The target was a GTP-binding protein from Burkholderia.

Target sequence: MPAFSSSTVAAPDVLDKVRLRVWLKALPRAILRAKGSVRLADAQGAVATRVCRVAARRIRFSSMEDEGLASREGEGAMVFIGIFLRATRAVLRDGIVQCSVAAGTVATTSNVD

Starting minibinder sequence: MTVEEMIKELRKVSNDIDDFLFDGKPMTKEEIKKSIEKYYELKKEIKEKGTKEQLEEVGDELGDIMSDDKLNEIQKKYMFELAEELLKKLQ

All structures and effects described here were computed, and none was confirmed by experiment.

The F22->Y variant of the binder lost much of its predicted affinity. Binder F22 had packed against target R33, A34, K35, V79 and I81. Tyrosine kept most of this packing and added hydrogen bonds to the target backbone, but binder N15 stopped packing against target R53. The partly nonpolar site may have accommodated a hydroxyl poorly. The starting design was retained.

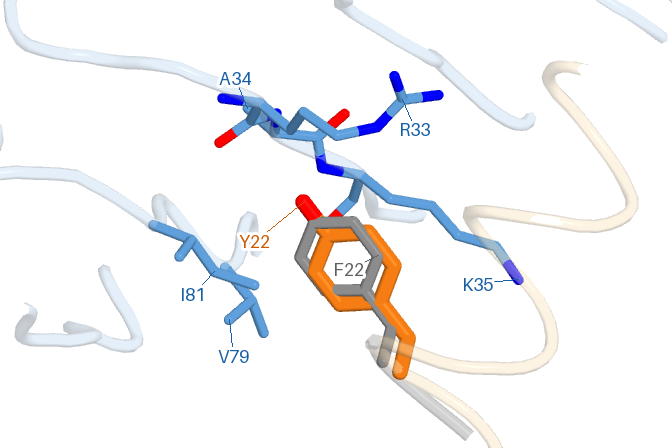
Binder F22->Y with target R33, A34, K35, V79 and I81, showing the old side chain in gray, the new one in orange and target residues in blue. Each close-up shows one of several predicted models, with close polar atoms joined by dashes; a bond that most other predictions lack is treated as absent in the text.

For R11->P + F22->L, predicted affinity was down. Proline nearly lost the contact of binder R11 with target R60 and may have strained the first helix. Leucine reached the same target residues as phenylalanine, while binder L21 and D60 lost packing and D19 gained salt bridges. Neither mutation was tested alone or kept.

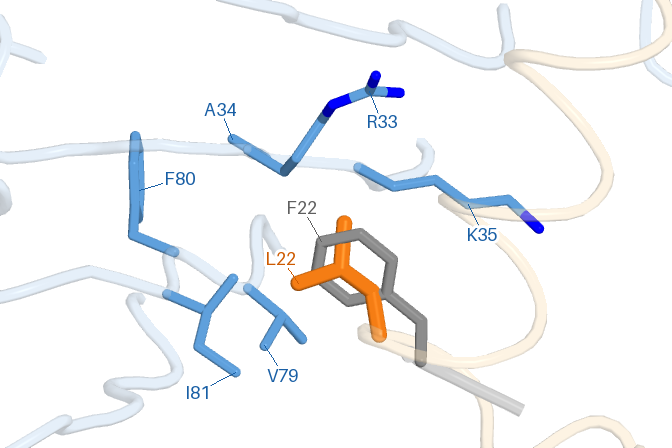
Binder F22->L with target R33, A34, K35, V79, F80 and I81.

Modelled binding after Y78->D + E85->L moved sharply downward. Binder Y78 had covered target P2, F4, L32 and I83, whereas aspartate reached only L32. Binder position 85 still touched target F4. Placing a short, charged side chain on a hydrophobic patch seemed the likelier cause, although the pair did not isolate it.

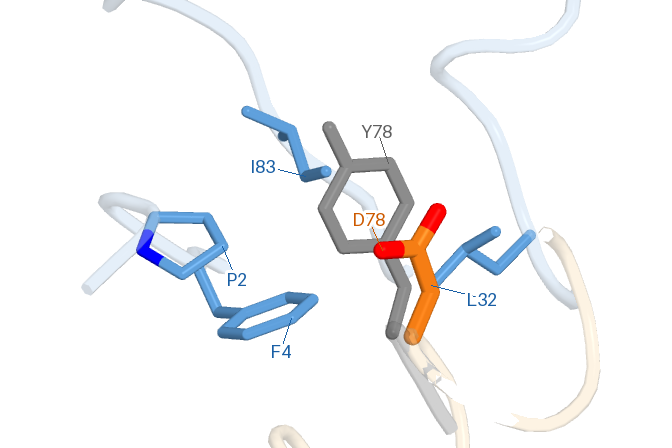
Binder Y78->D with target P2, F4, L32 and I83.

With N15->D, predicted binding held about steady. Binder N15 had rested against target R53 and hydrogen-bonded to target R60, and aspartate formed salt bridges with both. The cost of removing water from the new charge may have offset the attraction. The starting sequence remained the best design so far.

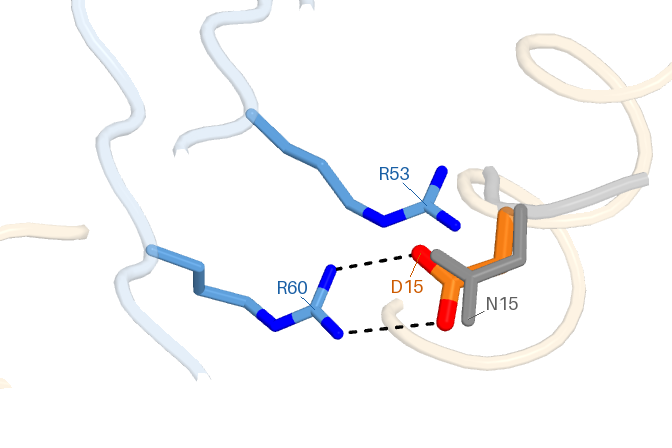
Binder N15->D with target R53 and R60.

The binder carrying D18->Y greatly underperformed the best design so far in predicted binding. Binder D18 had formed salt bridges with target R33 and R53, which a bulky, neutral ring could not reproduce. The variant could not be placed reliably on the target, so its contacts were unknown.

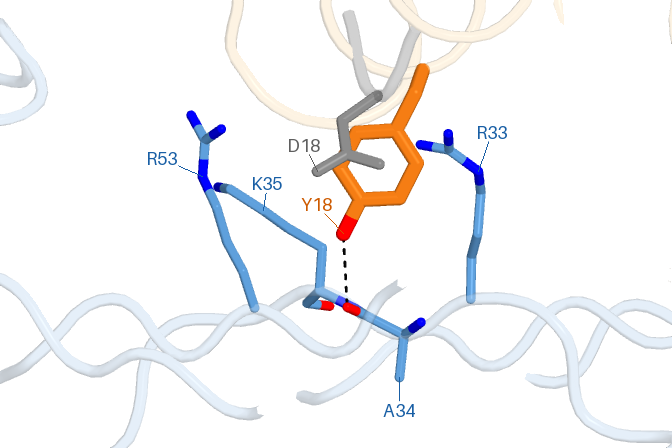
Binder D18->Y with target R33, A34, K35 and R53.

The I17->A variant suffered a large loss of predicted affinity. Binder I17 had lain against target R33, and the alanine variant had no dependable binding arrangement. The larger side chain may have supported either that arginine or the binder's own helical packing.

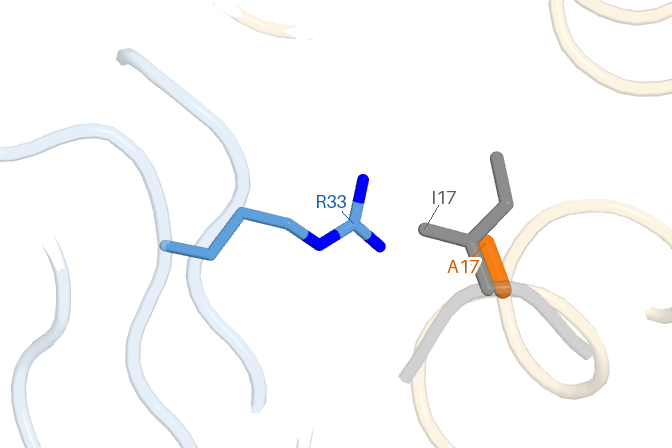
Binder I17->A with target R33.

For F22->M + Y78->F, computed affinity was far down. The mutations removed the ring facing target V79 and I81 and the hydroxyl from the ring facing target L32 and I83. The resulting complex was too uncertain to show how either site responded.

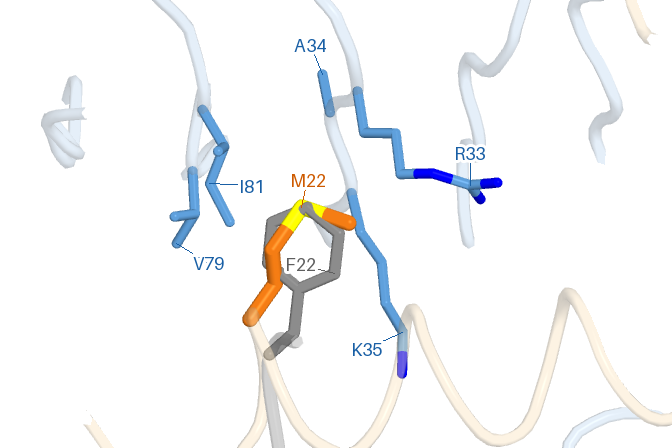
Binder F22->M, from the paired mutations, with target R33, A34, K35, V79 and I81.

Modelled binding after F22->M alone also moved steeply downward. Methionine still touched target A34, K35, V79 and I81, but both it and binder L21 lost contact with target R33. New salt bridges from binder D19 did not compensate. Together with the tyrosine and leucine variants, this suggested a preference for a flat, wholly nonpolar ring.

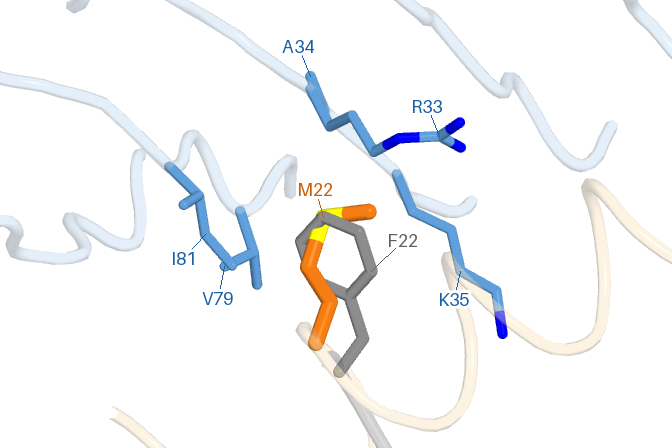
Binder F22->M with target R33, A34, K35, V79 and I81.

With D64->L + E81->V, predicted binding deteriorated severely. Binder D64 had lain against target R58, whereas leucine found no lasting partner. Valine preserved the contact with target F4, and binder D60 lost its packing against target R21 and I59. Removing two negative charges may have weakened attraction to this arginine-rich surface.

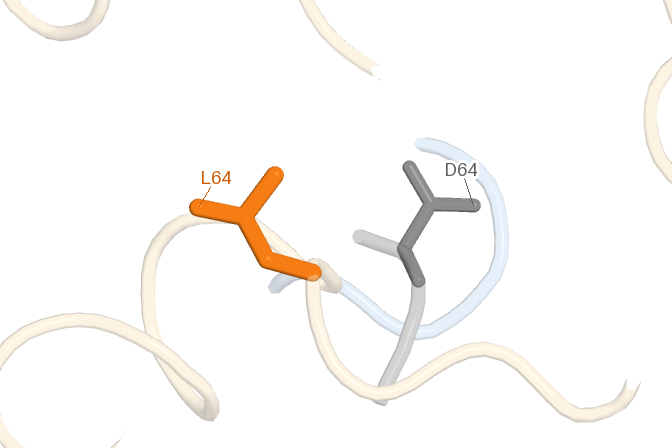
Binder D64->L, with the old binder superimposed on the new pose and no target residue near enough to draw.

The binder carrying E61->I fell far short of the best design so far in predicted binding. Binder E61, in a loop, had formed salt bridges with target R58 and R60. Isoleucine could form neither, which plausibly explained why no reliable complex emerged.

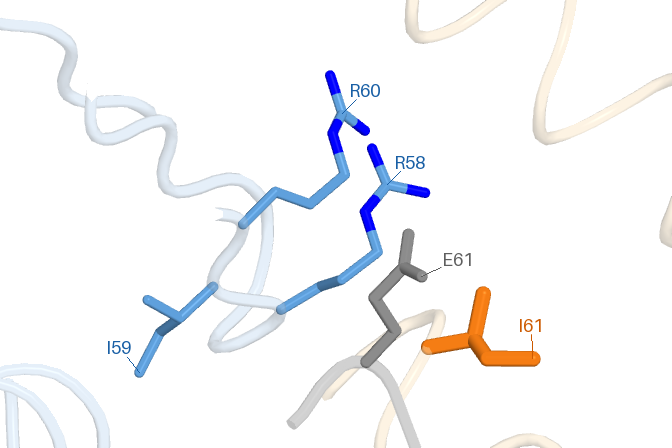
Binder E61->I with target R58, I59 and R60.

The D18->E variant lost a great deal of predicted affinity, and its placement was uncertain. Glutamate preserved the charge that had paired with target R33 and R53 but lengthened the side chain by one carbon. The site therefore appeared to depend on precise reach, with charge alone being insufficient.

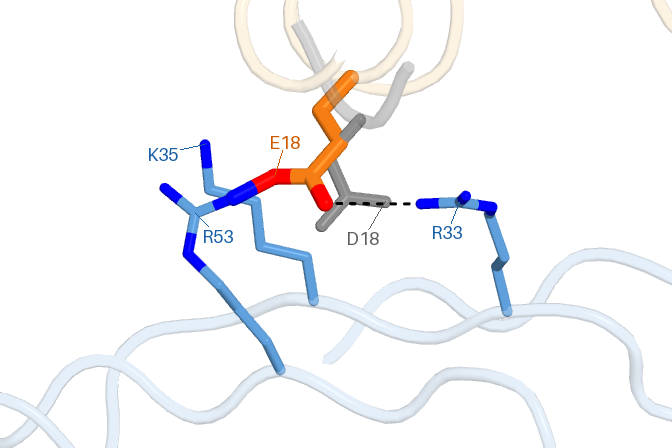
Binder D18->E with target R33, K35 and R53.

For D64->N + M79->I, predicted affinity was sharply down. Asparagine only grazed target A55 and R58. Binder M79 had touched target L32 and R33, but the shorter, branched isoleucine reached only L32. Binder S14 also lost its backbone hydrogen bond with target R33, and binder D60 lost packing. Either mutation could have been responsible.

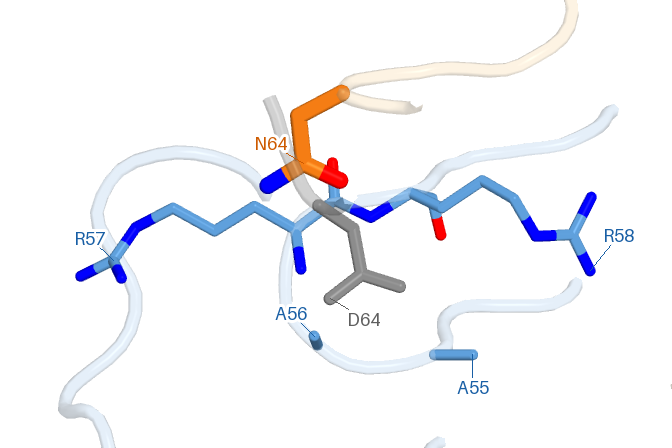
Binder D64->N with target A55, A56, R57 and R58.

Computed binding after D64->E + M79->W moved far downward, leaving no trustworthy set of contacts. Both mutations enlarged side chains, one beside target R58 and the other beside target L32 and R33, so crowding was a possible cause.

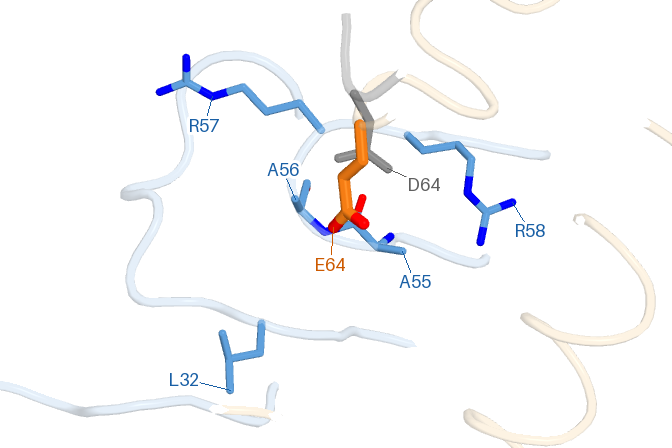
Binder D64->E, superimposed on the earlier design's pose, with target L32, A55, A56, R57 and R58.

With D18->Q + L82->M, predicted binding deteriorated greatly, and the binding arrangement was again unresolved. Glutamine removed the charge facing target R33 and R53, while methionine replaced a leucine that had packed against target F4 and I81. Earlier results at binder position 18 made glutamine the likelier cause, without excluding methionine. The starting design was still the best design so far.

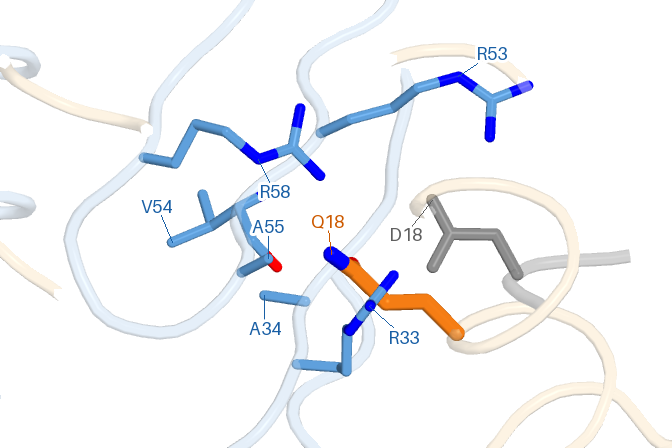
Binder D18->Q, superimposed on the earlier design's pose, with target residues including R33, R53 and R58.

The binder carrying E61->D + Q75->E outperformed the best design so far in predicted binding. Binder D61 exchanged the salt bridges of glutamate for a backbone hydrogen bond with target R58 and stayed against target R60. Binder Q75 had only brushed target R29 and A56, whereas E75 formed a salt bridge with R29, as binder D64 now did too. Engaging this arginine may have helped, although the two mutations were not separated. Both were carried forward.

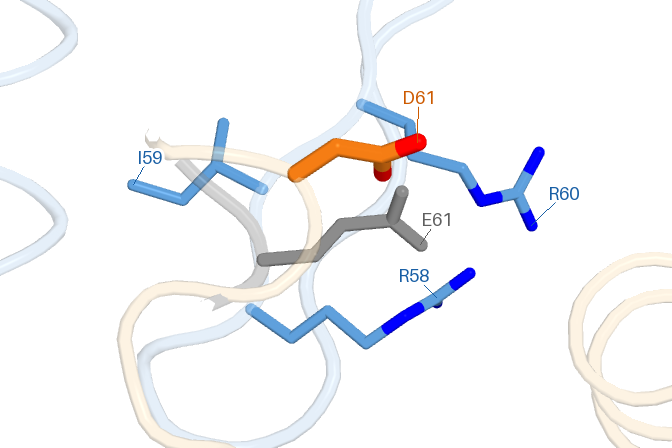
Binder E61->D with target R58, I59 and R60.

The D61->I variant of this new design lost predicted affinity. Isoleucine gave up the backbone hydrogen bond with target R58 and the packing against target R60, keeping only a marginal contact with R58. As when it replaced glutamate, a branched hydrophobic residue seemed ill suited to a loop facing arginines. D61 was retained.

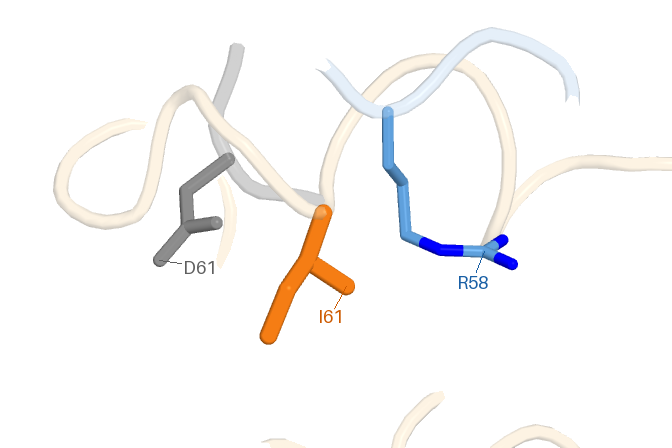
Binder D61->I with target R58, the old binder superimposed on the new pose.

For K43->L, predicted affinity was up. Binder K43, in the second helix, had made no persistent target contact, whereas leucine packed against target R58. Binder E75 gained a salt bridge with the same arginine, and binder E81 reached target P2. Leucine probably offered a nonpolar surface to the arginine side chain while removing a nearby positive charge. The mutation was carried forward.

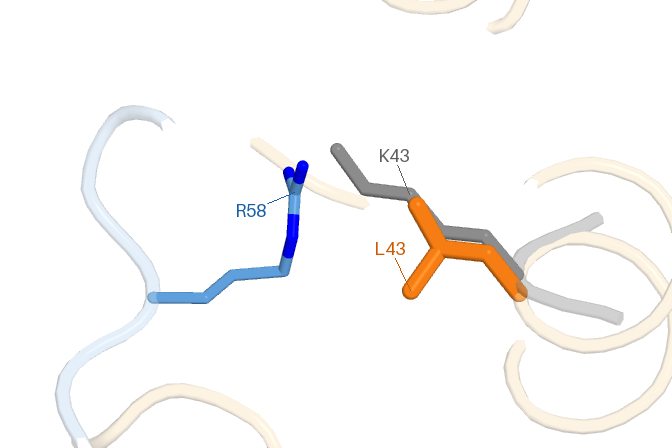
Binder K43->L with target R58.

Modelled binding after G59->E + Y78->L moved neither clearly up nor down. Binder position 59 remained peripheral, grazing target K25 instead of R58. Leucine kept the contacts of tyrosine with target L32 and I83 but lost P2. Elsewhere, binder L62 gained a backbone-to-backbone hydrogen bond with target I59, and a close approach of like charges between binder R11 and target R60 disappeared. Gains and losses may have cancelled, and the pair was not adopted.

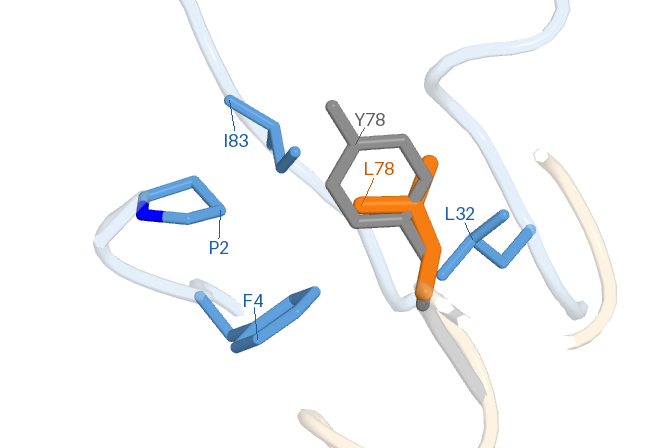
Binder Y78->L with target P2, F4, L32 and I83.

The best design overall carried K43->L + E61->D + Q75->E. Its predicted binding was far better than that of the starting design, and its interface was modelled with confidence.

Final sequence: MTVEEMIKELRKVSNDIDDFLFDGKPMTKEEIKKSIEKYYELLKEIKEKGTKEQLEEVGDDLGDIMSDDKLNEIEKKYMFELAEELLKKLQ

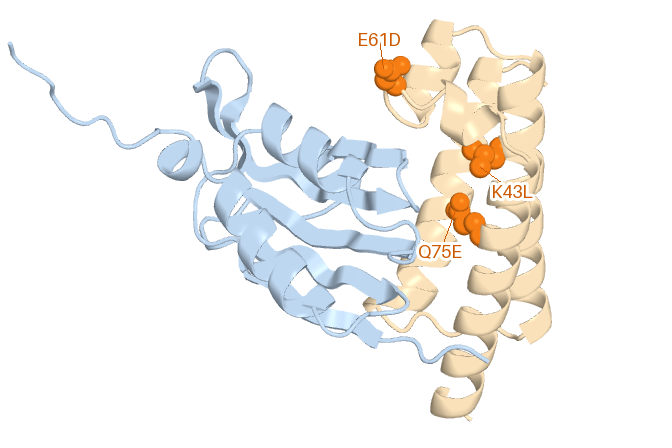
The final complex, with the target in pale blue, the binder in pale orange and the side chains changed from the start as orange spheres.

Overall, the predictions favored a binder that met this target's basic residues with precisely placed acidic and polar groups. Binder D18, between target R33 and R53, tolerated none of the replacements tried, including glutamate. In the final complex, binder D23, D60 and E75 paired with target K35, R21 and R58, respectively, while binder S14, N15 and Y39 supplied hydrogen bonds. Aspartate was also favored at binder positions 61 and 64, although neither kept a steady contact in the final complex and position 64 was changed only alongside other mutations. Extra salt bridges did not guarantee a gain, as N15->D showed.

The predictions also favored close nonpolar packing: phenylalanine at binder position 22 against target R33, V79 and I81, leucine at binder position 43 against target R58, and isoleucine over alanine at binder position 17. Binder Y78, M79 and L82 covered the hydrophobic patch around target F4, L32, I81 and I83, with leucine tolerated in place of Y78 in one paired variant. The changes to avoid, according to the predictions, were altering the length or charge of binder D18, replacing the ring of F22 or adding a hydroxyl to it, and putting isoleucine at position 61. Paired variants argued less directly against placing a charge at binder position 78 or replacing D64 or M79.